# A helical minibinder against a phosphoglycolate phosphatase

Let's begin with a phenylalanine. It sits right after a proline in a surface loop of our target, a phosphoglycolate phosphatase from Burkholderiaceae, and the two rings offer a nonpolar patch among polar neighbours. We approach this site with an 84-residue minibinder.

Here is the target: MGRAFDVAPDNARYAELRQEFLREYESALCVDSSLFPGMDDTLQHLEQRGIRWGIVTNKFARFTLPLVQALKLSERAACVVSGDTTPFSKPHPAPLLHALSCASVDASAAMYVGDDQRDIEAGRAAGMRTVVASYGYLGNGVPYQQWGADAVVHCPSELLSLIAN

And here is the starting binder: MSREAKEAFKKDMKRLLREIIRSGRTEGIEVKEPLPPSVEELKELFAEAYEELLEVAREEGLNEIEFAGYFTMLWQMLRGKVLQ

Computed backbone of the complex, before any changes:
């Protein structure tokens, strides 16, 4: 690892969005599902730089863990935090605080990436840098420009520019 | 659960958390109060007790991230017992 604590759960909302689609189609379409275009390459670059990453989703472990395994992410992720791992879900910071604890990383050295206002709220409450993934499912509510995130990325590879140090 | 039973259980939650922090484990730890009847009610108790549990962790010298680890251990232990 570069810094021992360069952990960002930077694909948590990306994985959560993918998992929402997969869970709704799990009985029929799970085999055909894949990561967002460019995300696997981005994760590989993070790993090559020694940067740890993890997954935080509001979905329960019984749905999350098989999917993470099917996408071949189980041994690559520093942690996987499901909706029942802690008693609270996003926007409460507990799931993110647990991810930081699991990875032994200070919040100030970590980044949380999401495509829902609850992701940004949870990340800020946890003291993390927050990033909107504009390519995800953004919902019908407040425009993402008003969520108060620290940055926006428009494709997965742009995450690499945020962590260039 | 009655208000009185909830308060008794929350007091036990604080004791349990302190024991987990000091020992680093959950095996063999005795829950002294009756368990809530469901995971949903257990979640409500965790929500109601969150700040009190955080204060217990601060009394033990932990920051919020360290607290989150032990908080999760307490949650998983109690959830497991409720589901038995």
């Amino acid at each position: 690892m570069g810094r021992a604590f360069d952990v960002a759960p930077d694909n948590a909302r990306y994985a959560e969005l993918r998992q929402e689609f997969l869970r709704e189609y799990e009985s029929a379409l799970c085999v055909d599902s894949s990561l967002f275009p460019g995300m696997d390459d981005t994760l590989q670059h993070l790993e090559q730089r020694g940067i740890r990453w993890g997954i935080v989703t509001n979905k329960f472990a019984r749905f999350t863990l098989p999917l993470v395994q099917a996408l071949k992410l189980s041994e690559r992720a520093a942690c996987v935090v499901s909706g029942d791992t802690t008693p609270f879900s996003k926007p409460h910071p507990a799931p993110l605080l647990h991810a930081l604890s699991c990875a032994s990383v200070d919040a100030s050295a970590a980044m949380y990436v999401g495509d829902d206002q609850r992701d940004i709220e949870a990340g800020r409450a946890a003291g993390m840098r927050t990033v909107v993934a504009s390519y995800g499912y953004l919902g019908n509510g407040v425009p993402y420009q008003q969520w108060g995130a620290d940055a926006v990325v428009h494709c997965p590879s742009e995450l690499l520019s945020l962590i260039a140090n | 659960m009655s208000r009185e039973a909830k308060e008794a259980f929350k007091k036990d939650m604080k004791r349990l958390l302190r024991e987990i922090i000091r020992s680093g484990r959950t095996e063999g730890i005795e829950v002294k109060e009756p368990l809530p009847p469901s995971v949903e009610e257990l979640k409500e108790l965790f929500a109601e007790a969150y700040e009190e549990l955080l204060e217990v962790a601060r009394e033990e010298g932990l920051n919020e991230i360290e607290f989150a680890g032990y908080f999760t251990m307490l949650w998983q232990m109690l959830r497991g017992k409720v589901l038995q």

Every structure we discuss is computed, and every change in binding reflects how a structure prediction model rates that variant's interface, with nothing measured.

That phenylalanine is the target's F88, in a loop with D84, T85, T86 and P87. Beyond it come H92, a helix carrying L97, H98, L100 and S101, and another loop with D106. The binder's second helix brings F46, A47 and Y50 to the region around F88. Its third helix spans the site, from E64 and I65 at the target's helix to W75, Q76 and R79 at the D84 loop.

We compare each mutant with the running best, which for now is the starting design.

## Along the target's helix

We start with E64->I, which comes out ahead in the prediction. The binder's glutamate lies against the target's L97, and the isoleucine keeps that partner. Leucine has nothing to offer a charged group, so a nonpolar neighbour is plausibly the better match. Next door, the binder's I65 loses touch with the target's D106, but the mutant advances anyway and becomes the running best.

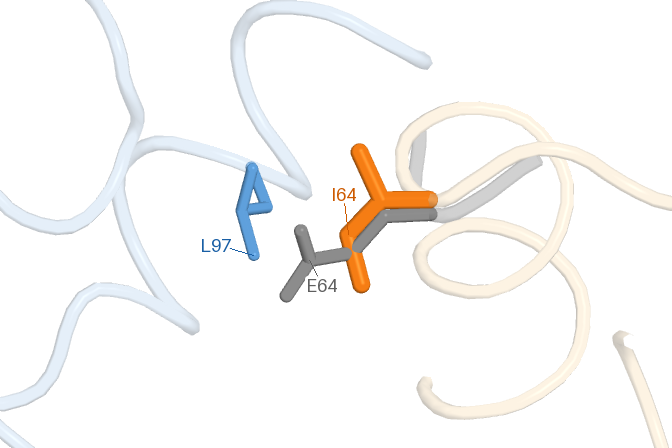
E64->I beside the target's L97, with the old side chain in gray, the new one in orange and target residues in blue. Throughout, dashed lines are the polar contacts of just the one model drawn; the text counts only contacts that most of the models share.

One residue along, I65->L falls behind in the prediction. Isoleucine rests against the target's L100 and S101, with a backbone hydrogen bond to S101. Leucine keeps that bond and the L100 contact but gives up the packing against S101. These side chains are isomers, so the difference is probably shape: branching close to the backbone seems to fill this spot better. I65 stays.

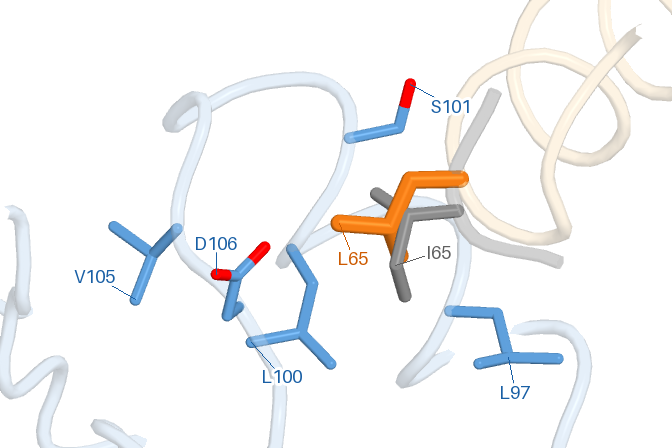
I65->L with the target's L97, L100, S101, V105 and D106.

Now take G69->R, still on the third helix. The prediction puts this mutant ahead. Glycine only grazes the target's S101, and arginine, for all its length, does no more, so the contacts leave the gain unexplained. We carry R69 forward together with I64.

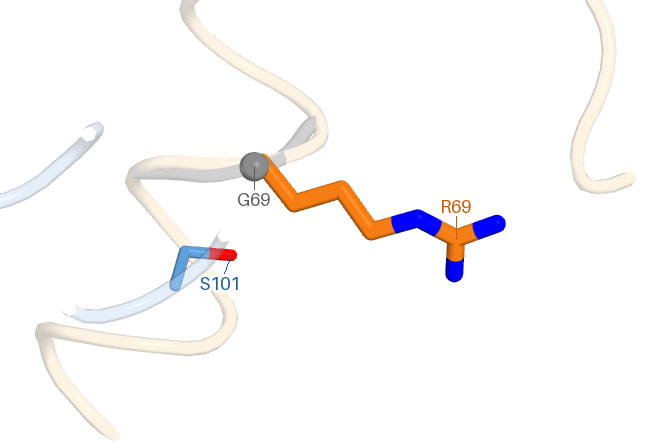
G69->R near the target's S101.

## The aspartate and the serine

At the other end of that helix, R79->K comes out about level in the prediction. The binder's arginine leans against the target's D84 and forms a salt bridge with it. Lysine instead donates a hydrogen bond to the D84 backbone. Apparently a long, positively charged side chain has more than one way to engage this residue. With nothing gained, the running best keeps R79.

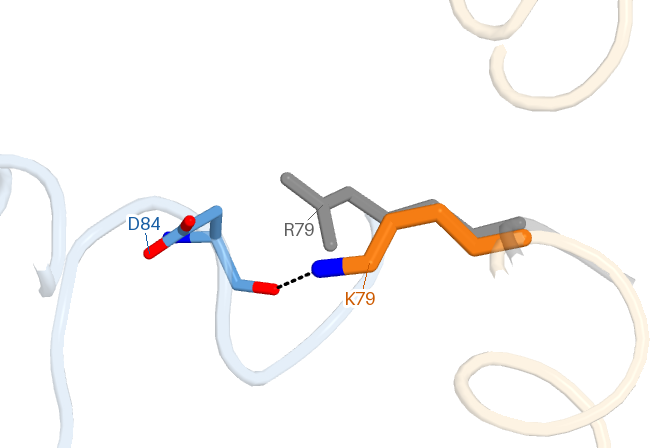
R79->K beside the target's D84.

Back at position 69, R69->Y lands far behind in the prediction. Tyrosine brushes the target's S101 just as lightly as arginine does. We have traded a flexible, charged chain for a rigid, neutral ring, but no change in contacts accounts for so large a drop.

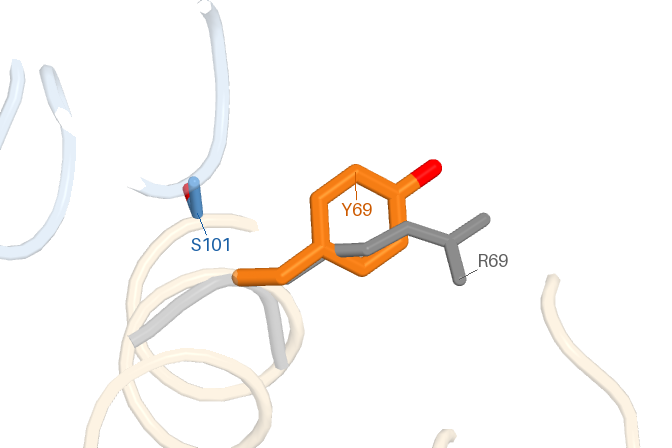
R69->Y near the target's S101.

What about R69->Q? It comes out behind in the prediction, though by less than tyrosine. Glutamine is polar and flexible, and it makes the same glancing contact with S101. Both replacements remove a positive charge, so perhaps the charge matters, although we see no salt bridge to the target from here. R69 remains.

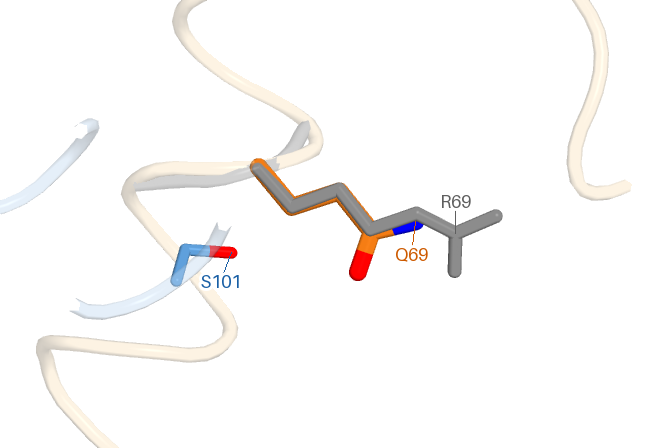
R69->Q near the target's S101.

## Around the proline and phenylalanine loop

Next is F71->H, and this mutant moves ahead in the prediction. The binder's phenylalanine lies against the target's P87 and F88, and histidine keeps both partners. It still offers a flat aromatic face, only smaller and more polar. That may suit a loop with polar groups close by, but the contacts are unchanged and cannot settle the reason. The running best now carries I64, R69 and H71.

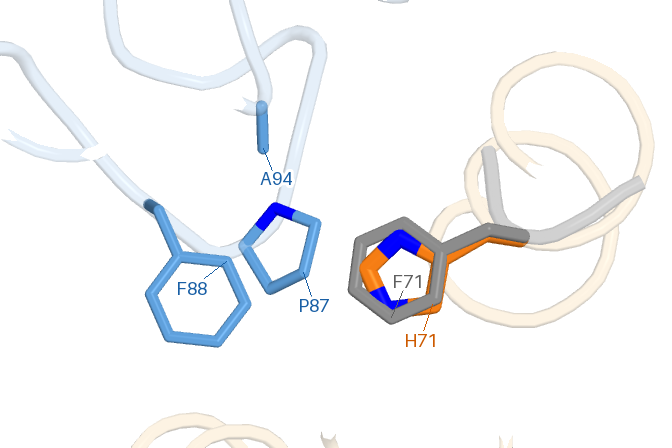
F71->H with the target's P87, F88 and A94.

A turn further along the helix, W75->M comes out far behind in the prediction. At this stage the binder's tryptophan does two jobs: it lies against the target's T86 and P87, and it hydrogen-bonds to the backbone of D84 and T86. With methionine, the model cannot place the binder confidently, so we have no new contacts to read. Methionine has neither the broad ring nor its NH donor, and either loss could matter. We keep W75.

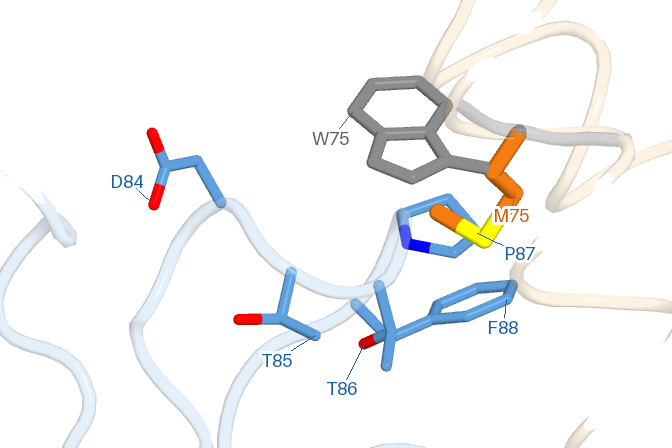
W75->M, laid onto the earlier design's pose, with the target's D84, T85, T86, P87 and F88.

At the neighbouring position, Q76->M finishes far behind in the prediction. Glutamine hydrogen-bonds to the backbone of the target's D84 and T85, whereas the mutant has no reliable placement. Methionine is similar in size but cannot donate a hydrogen bond. The likely lesson is that exposed loop backbone needs a polar partner, and Q76 stays.

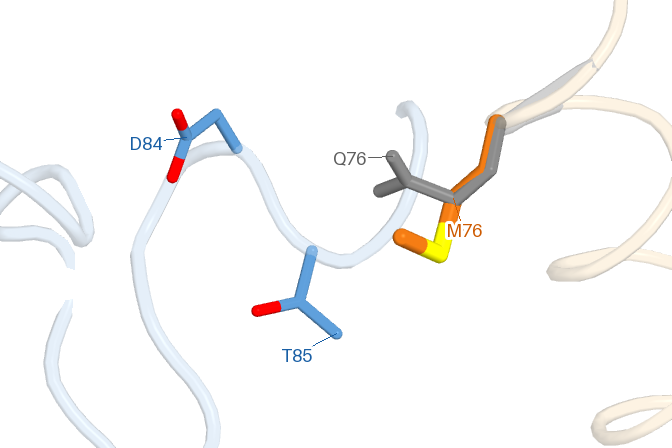
Q76->M, laid onto the earlier design's pose, with the target's D84 and T85.

Over on the binder's second helix, K43->T drops far behind in the prediction. Lysine makes only a faint contact with the target's P87. Threonine skims both P87 and F88, and the binder's F46 picks up a contact with F88 as well. Notice that added contacts need not mean stronger predicted binding. The lost charge, or threonine's poorer fit in helices, could be responsible, but the contacts do not tell us. K43 is retained.

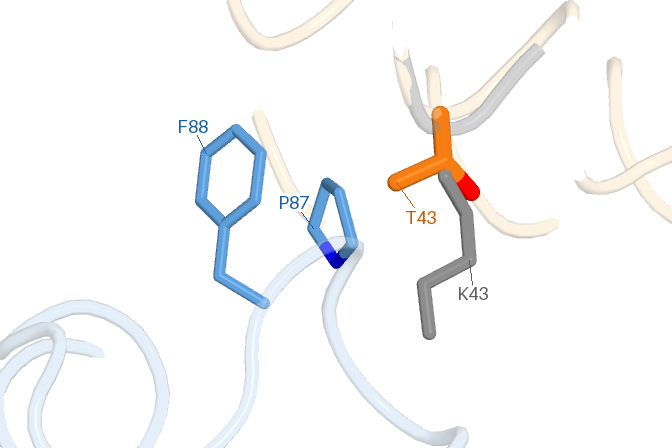
K43->T near the target's P87 and F88.

## Across the face of the site

Returning to the third helix, we try A68->K, which the prediction places far behind. The binder's alanine sets its methyl group against the target's L97. With lysine there, no trustworthy arrangement of the complex emerges. Presumably the two helices come too close for a long chain, and a charge would sit poorly against leucine. We hold on to A68.

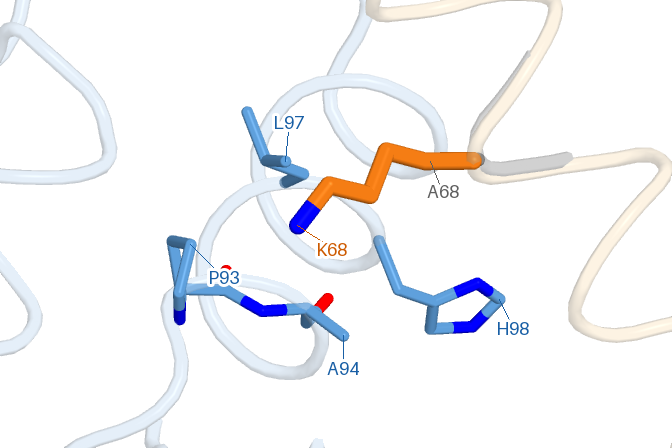
A68->K, laid onto the earlier design's pose, with the target's P93, A94, L97 and H98.

R79->K comes up again, this time with H71 in place, and it roughly ties with the running best in the prediction. As before, arginine's packing and salt bridge with the target's D84 give way to a hydrogen bond from lysine to that residue's backbone. The swap is tolerated in both backgrounds, and R79 stays.

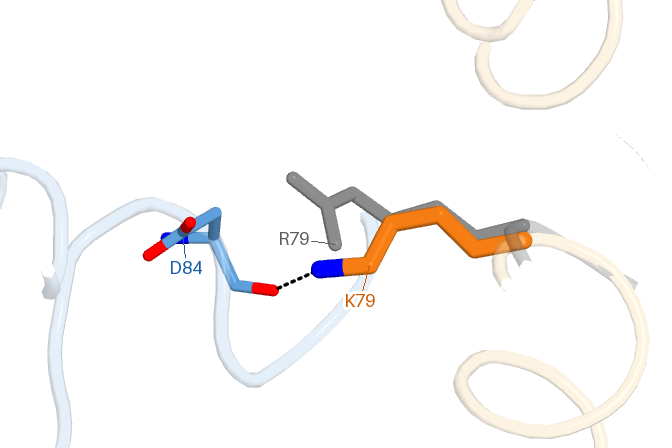
R79->K beside the target's D84.

On the second helix, F46->D trails far behind in the prediction. The binder's phenylalanine rests on the target's P87, a common pairing of an aromatic face with a proline ring. The aspartate mutant leaves the model unsure where the binder sits. A short, charged side chain probably cannot cover the proline as the ring does, so F46 is kept.

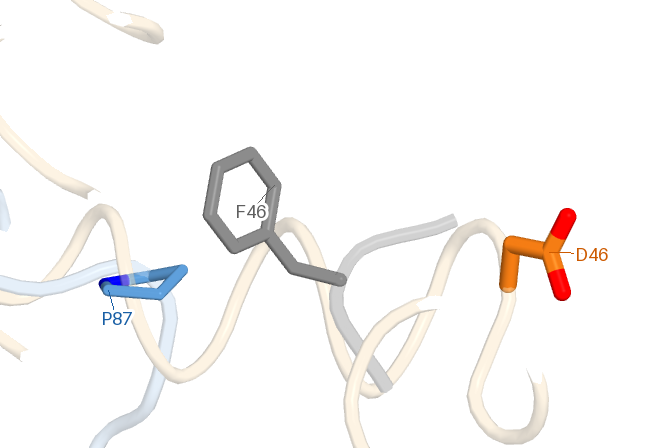
F46->D, laid onto the earlier design's pose, with the target's P87.

Then we have R69->L, which comes out far behind in the prediction. Arginine has just its light touch on the target's S101, yet with leucine the model finds no dependable binding position. Leucine is very comfortable in helices, so helix preference alone is an unlikely explanation for arginine's advantage. Positive charge fits everything we have seen here, but it remains an inference. R69 stays.

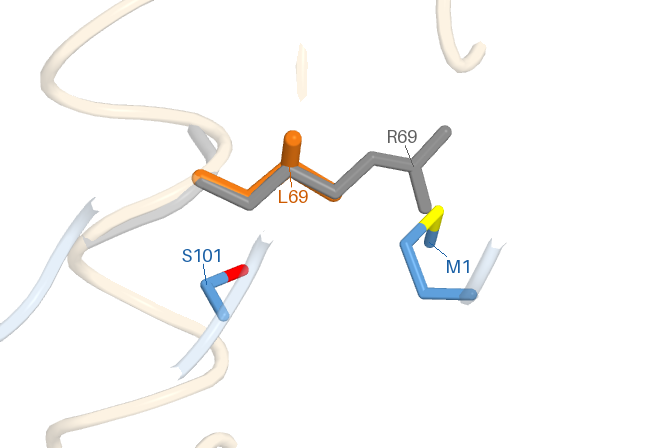
R69->L with the target's M1 and S101.

With F46->I, the prediction leaves the mutant far behind. Phenylalanine contacts the target's P87, while isoleucine reaches both P87 and F88. So the position stays nonpolar and even gains a partner, to no benefit. Taken with the aspartate result, this suggests that the flat aromatic ring itself matters. We keep F46.

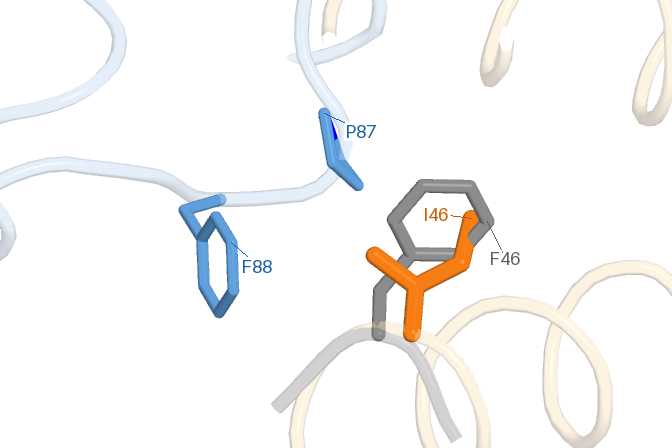
F46->I with the target's P87 and F88.

Consider R79->I, which ends up far behind in the prediction. Arginine supplies its packing and salt bridge at the target's D84, while the isoleucine mutant cannot be positioned with confidence. Isoleucine lacks the reach, charge and hydrogen-bond donors that arginine and lysine share, which probably explains why only those two suit this position. R79 is retained.

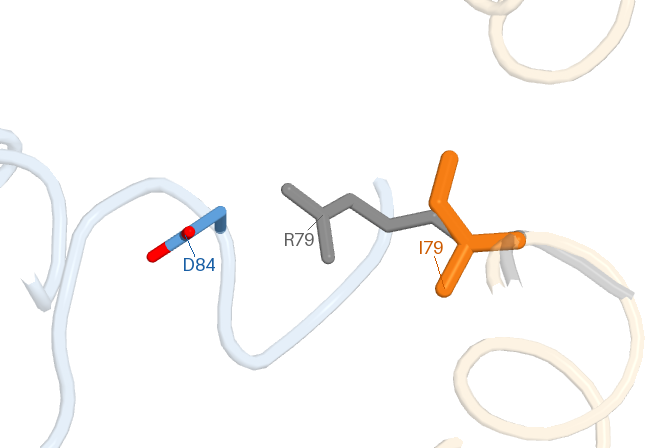
R79->I, laid onto the earlier design's pose, with the target's D84.

## What this target wants

The best design overall combines E64->I, G69->R and F71->H. It comes out far ahead of the start in the prediction, with a confidently modelled interface in which the binder's I65 again touches the target's D106.

Here is its sequence: MSREAKEAFKKDMKRLLREIIRSGRTEGIEVKEPLPPSVEELKELFAEAYEELLEVAREEGLNIIEFARYHTMLWQMLRGKVLQ

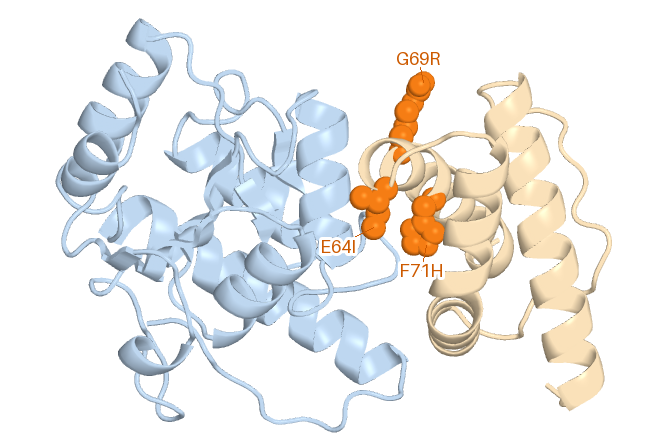
The whole final complex, with the target in pale blue, the binder in pale orange and the side chains that differ from the start as orange spheres.

Along the target's helix, the predictions favor nonpolar side chains of the right shape: the binder's I64 and small A68 against L97, and isoleucine over leucine at 65, against L100 and S101. They also prefer arginine at 69 and lysine at 43, for reasons the contacts leave open.

Around the target's P87 and F88, they favor rings: the binder's F46, H71 and W75. At the target's D84 and T85 they favor hydrogen-bond donors, supplied by W75, Q76 and a long, positively charged residue at 79, where arginine and lysine fare about equally. The binder's A47 and Y50 also meet F88, and its T72 hydrogen-bonds to the target's H98, but these positions are untested.

The predictions warn against a long, charged residue at 68, against taking the ring away from 46 or 75, and against nonpolar replacements at 76 or 79. They also disfavor threonine at 43 and neutral substitutes for R69, even though both positions lie at the very fringe of the interface.